User: How can a nanobody grip a largely helical site where aromatic and aliphatic side chains lie among charged ones? The target is a bacterial lytic transglycosylase domain-containing protein.

Target sequence: MYNKNTSKAIFTYQASKKYSIDPKLLTILINSESSYKFTNHKLNFVKGLSGINEKIWNIPNTTILEQIHAGAYVFKHYLDRSNGDVLKALYRYKGLSKKGLRQAKLVYKIYKGE

Starting nanobody: QVQLVESGGGMVQPGGSLRLSCAASGFSISPDVMSWVRRAPGKGPEWVSTIFDDSSNTNYADSVKGRFTISRDNAKNTLYLQMNSLKPEDTALYYCAAAGARGFFDHWGQGTQVTVSS

Expert: It has to cover greasy surface while giving buried polar groups partners in place of water. The structures and binding effects described here may be plausible, but all are computed, not measured. Numbering is sequential along each chain, with no antibody scheme.

User: What does G to T at position 100, in CDR3, do?

Expert: Predicted binding is about the same. Threonine keeps the backbone hydrogen bond to target W57 and adds packing against target K94 and G95, while binder D106 loses touch with target S97. The starting design remains the current lead.

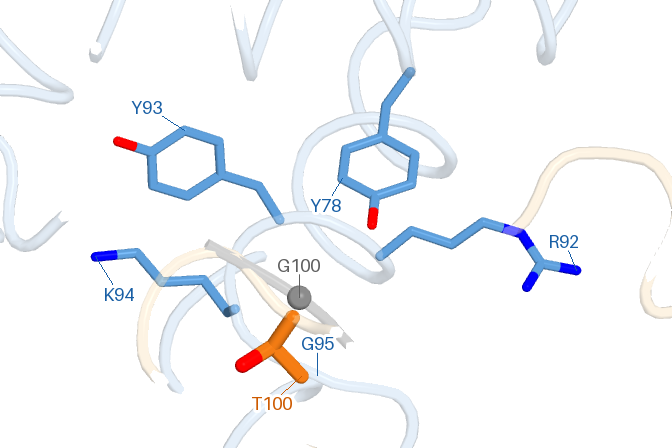
G to T at position 100, with the old side chain gray, the new one orange and target Y78, R92, Y93, K94 and G95 blue. The close-ups each come from a single predicted structure, whose polar contacts are dashed; the discussion ignores those that don't recur across predictions.

User: And P to T at position 31, in CDR1?

Expert: It ranks about level and is not kept. Proline rests against target R81 and R92, with a backbone hydrogen bond to target H77. Threonine trades these for a hydrogen bond to R92.

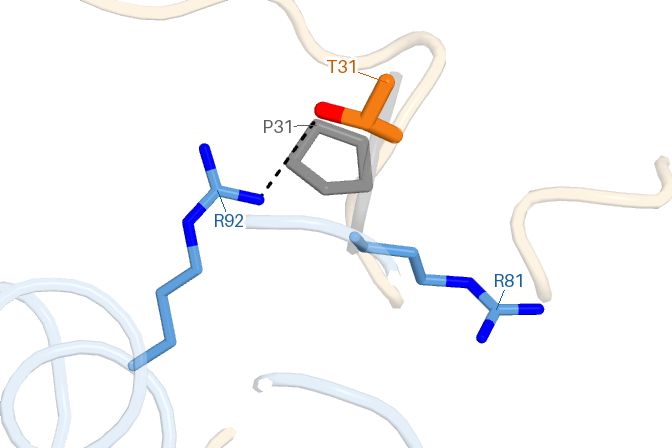
P to T at position 31, beside target R81 and R92.

User: What about S to L at position 28, in the same loop?

Expert: Computed binding holds steady, so serine stays. Its backbone hydrogen bond to target R92 gives way to a glancing leucine contact, and binder D106 leaves target S97. Neither lost interaction seems essential.

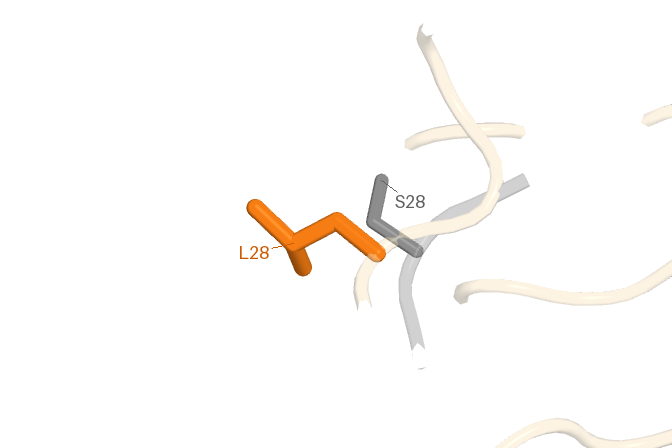
S to L at position 28, with no target residue near enough to draw.

User: How does V to T at position 33 fare with N to Q at position 59?

Expert: The pair ranks worse and is dropped. V33 in CDR1 lies against target W57, while N59 in CDR2 has no consistent partner. The variant cannot be placed reliably. A hydroxyl may suit that aromatic surface poorly, but the trial does not separate the mutations.

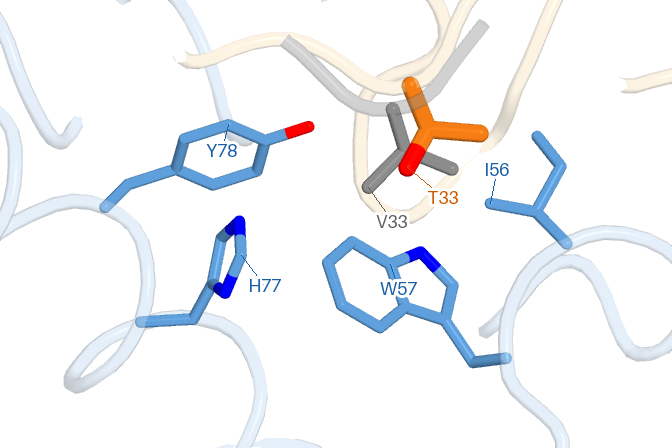
V to T at position 33, near target I56, W57, H77 and Y78.

User: What about D to Y at position 32 with A to V at position 99?

Expert: Predicted binding is stronger, making this the current lead. In CDR1, tyrosine gives up aspartate's salt bridge to target R92 but still packs there, and also reaches target Y78 and L96. In CDR3, valine keeps alanine's contact with target I56 and backbone hydrogen bond to Y78, adding target W57. Broader nonpolar coverage may outweigh hydrogen bonds lost elsewhere to target N53 and H41, though neither mutation can be credited alone.

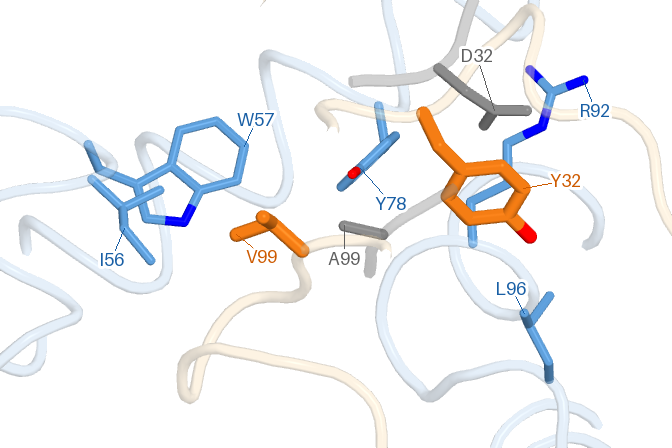
D to Y at position 32 and A to V at position 99, among target I56, W57, Y78, R92 and L96.

User: And N to R at position 57, in CDR2?

Expert: The ranking hardly moves, and the mutation is left out. Asparagine has no stable contact, whereas arginine hydrogen-bonds to target Y73, perhaps merely replacing a bond to water.

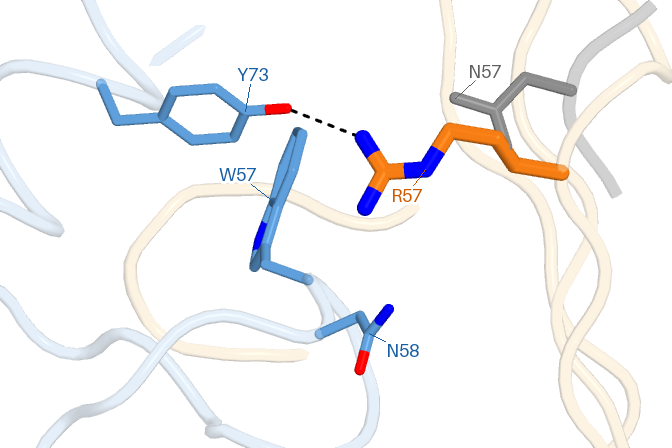
N to R at position 57, near target W57, N58 and Y73.

User: What follows from D to K at position 53, also in CDR2?

Expert: Computed binding goes down, so aspartate stays. It forms a salt bridge with target R81, which lysine only grazes, and binder F52 also loses target H77. Facing a positive charge with another is the likely problem.

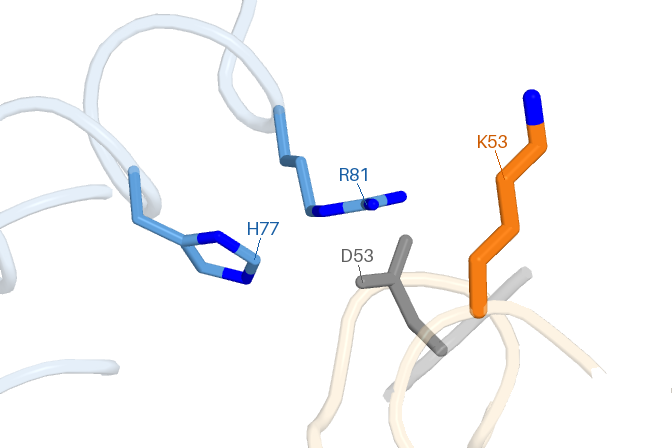
D to K at position 53, beside target H77 and R81.

User: How about R to K at position 102, in CDR3?

Expert: Predicted binding is essentially unchanged. Both side chains lie against target E33 and form a salt bridge with it, so either cation appears to serve. The current lead keeps arginine.

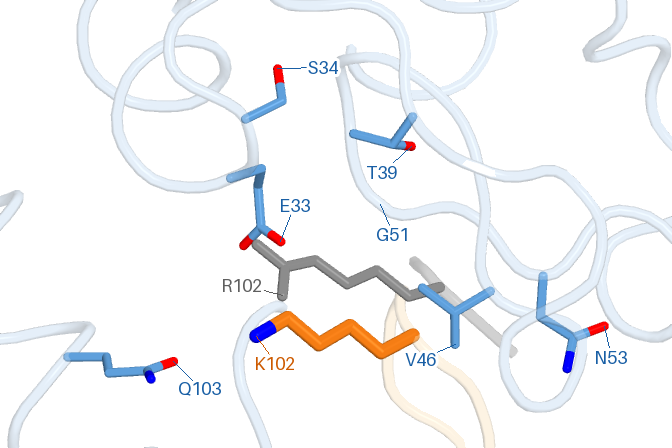
R to K at position 102, with target residues including E33, V46 and N53.

User: And F to P at position 104, further along CDR3?

Expert: This ranks better and becomes the current lead. Phenylalanine touches target L49 and I56, proline only I56. However, binder W47 now reaches I56 too, and binder A101 gains backbone hydrogen bonds to target N53 and W57. Proline's constrained ring may favor a loop shape that fits more closely.

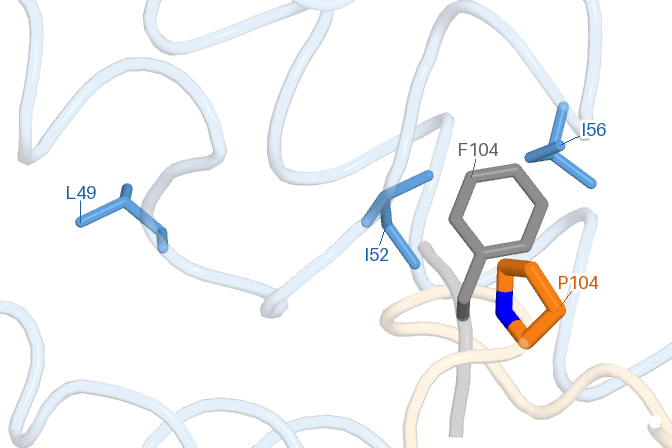
F to P at position 104, near target L49, I52 and I56.

User: What happens with G to L at position 100 plus A to M at position 101?

Expert: Predicted binding is far weaker, and both are discarded. In the current lead, this CDR3 backbone hydrogen-bonds to target N53, W57 and Y93, with alanine resting on Y93. The variant has no trustworthy pose, so crowding by either larger side chain is only a possibility.

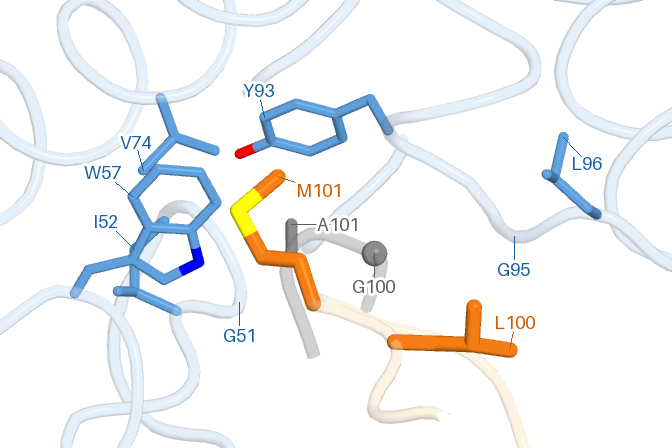
G to L at position 100 and A to M at position 101, with target residues including W57, V74 and Y93.

User: What about V to P at position 33?

Expert: It ranks worse, so valine stays. Both pack against target W57 and H77, but valine's backbone hydrogen bond to target Y78 becomes simple packing, plausibly because proline has no amide hydrogen. Binder F52 also loses H77, and new contacts from binder P31 apparently do not compensate.

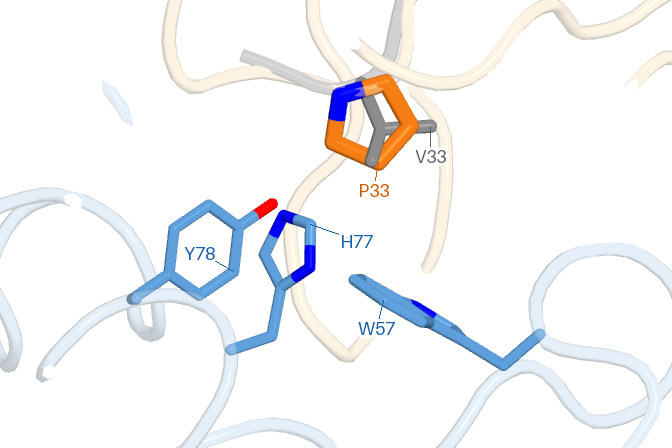
V to P at position 33, beside target W57, H77 and Y78.

User: And A to K at position 101?

Expert: Computed binding is about level, and alanine is retained. Lysine preserves the packing and backbone bond with target Y93 and extends to target G71 and V74, but its backbone bond to target W57 goes, as does binder R102's to target N53. A long side chain is evidently tolerable here.

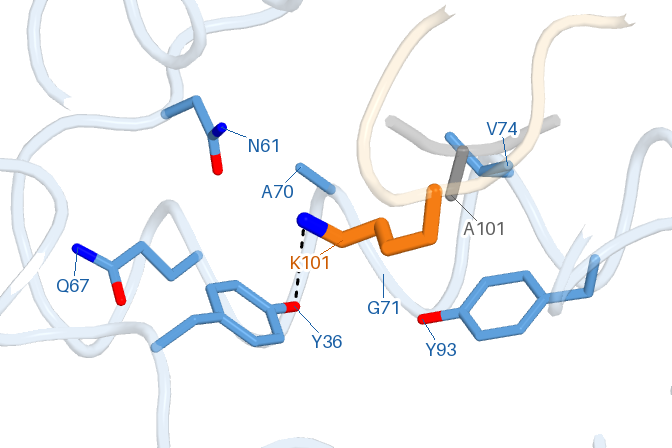
A to K at position 101, with target residues including G71, V74 and Y93.

User: How does G to S at position 100 do?

Expert: Computed binding goes up, and serine joins the current lead. Both residues make the same backbone hydrogen bond to target W57, so the contacts do not explain the gain. Serine might steady the loop without the bulk of threonine or leucine.

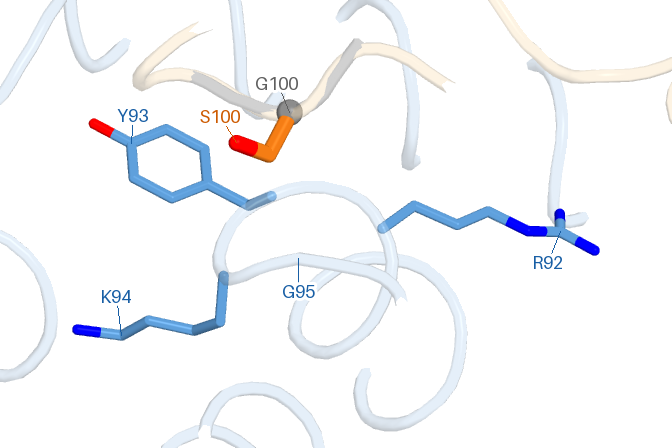
G to S at position 100, near target R92, Y93, K94 and G95.

User: What about P to W at position 31 with T to Y at position 50?

Expert: The pair ranks far worse and is set aside. Tryptophan keeps proline's packing against target R92 and adds a backbone hydrogen bond to it. In CDR2, tyrosine presses on target I56, which threonine only brushes. Binder Y32 and D106 gain contacts too, so the contacts leave the drop unexplained, and neither mutation is isolated.

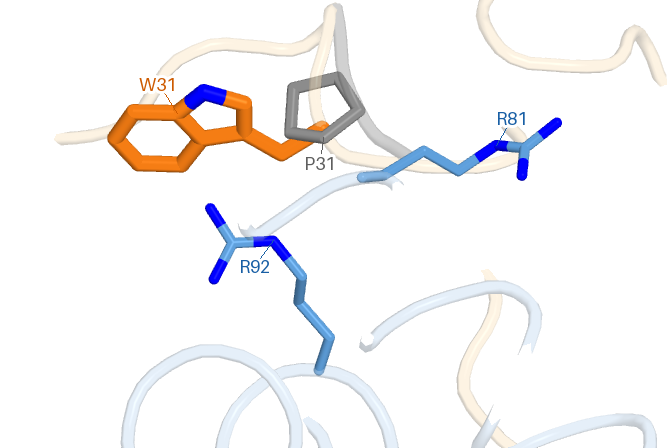
P to W at position 31, beside target R81 and R92.

User: And R to N at position 102?

Expert: Predicted binding is weaker, so arginine remains. In the current lead it hydrogen-bonds to the backbone of target K94, whereas asparagine bonds to that of target G51. Both keep contacts with target V46 and N53. Since lysine is tolerated, length or positive charge probably matters.

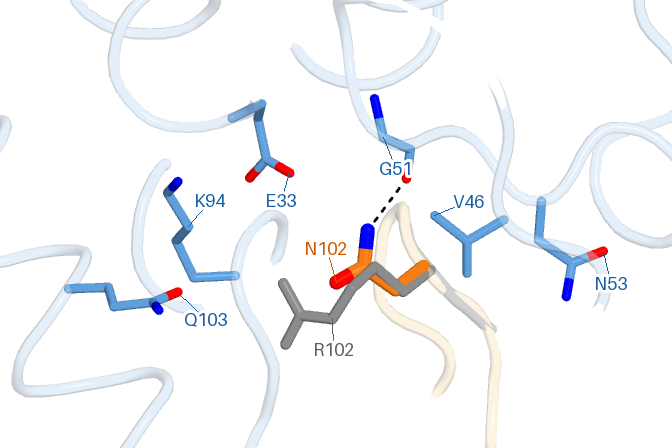
R to N at position 102, with target residues including V46, G51, N53 and K94.

User: What does P to M at position 31 do?

Expert: Computed binding goes down sharply, and proline stays. Methionine likewise packs against target R92 and adds a backbone hydrogen bond, while binder Y32 shifts from target Y78 to L96. New hydrogen bonds from binder D53 and D106 bring no rescue. Alongside the threonine and tryptophan trials, this suggests that bulk here disturbs how CDR1 sits.

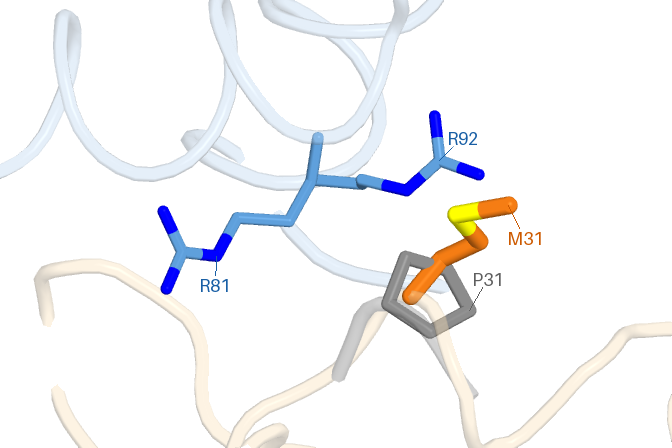
P to M at position 31, beside target R81 and R92.

User: Which design ranks best overall, and what does this target want?

Expert: The best carries D to Y at position 32, A to V at position 99, G to S at position 100 and F to P at position 104. It ranks far better than the start, with a confidently predicted interface.

Its sequence: QVQLVESGGGMVQPGGSLRLSCAASGFSISPYVMSWVRRAPGKGPEWVSTIFDDSSNTNYADSVKGRFTISRDNAKNTLYLQMNSLKPEDTALYYCAAVSARGPFDHWGQGTQVTVSS

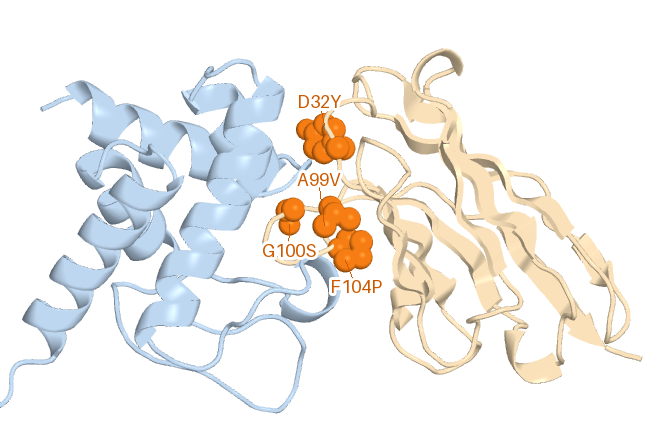
The whole final complex, with the target pale blue, the binder pale orange and side chains that differ from the start as orange spheres.

The predictions favor nonpolar coverage of target I56, W57, H77 and Y78, supplied by aromatic binder residues Y32, W47 and F52 and compact V33, V99 and P104. They also favor an acid at binder position 53 facing target R81, a long cation at 102, and serine at 100, beside the A101 backbone that bonds to target N53, W57 and Y93.

On the binder, they disfavor bulk at 31, proline at 33, a positive charge at 53 and a short neutral side chain at 102. Threonine at 33 and large residues at both 100 and 101 are suspect, though only from paired mutations. Above all, they appear to favor preserving loop fit over simply adding contacts.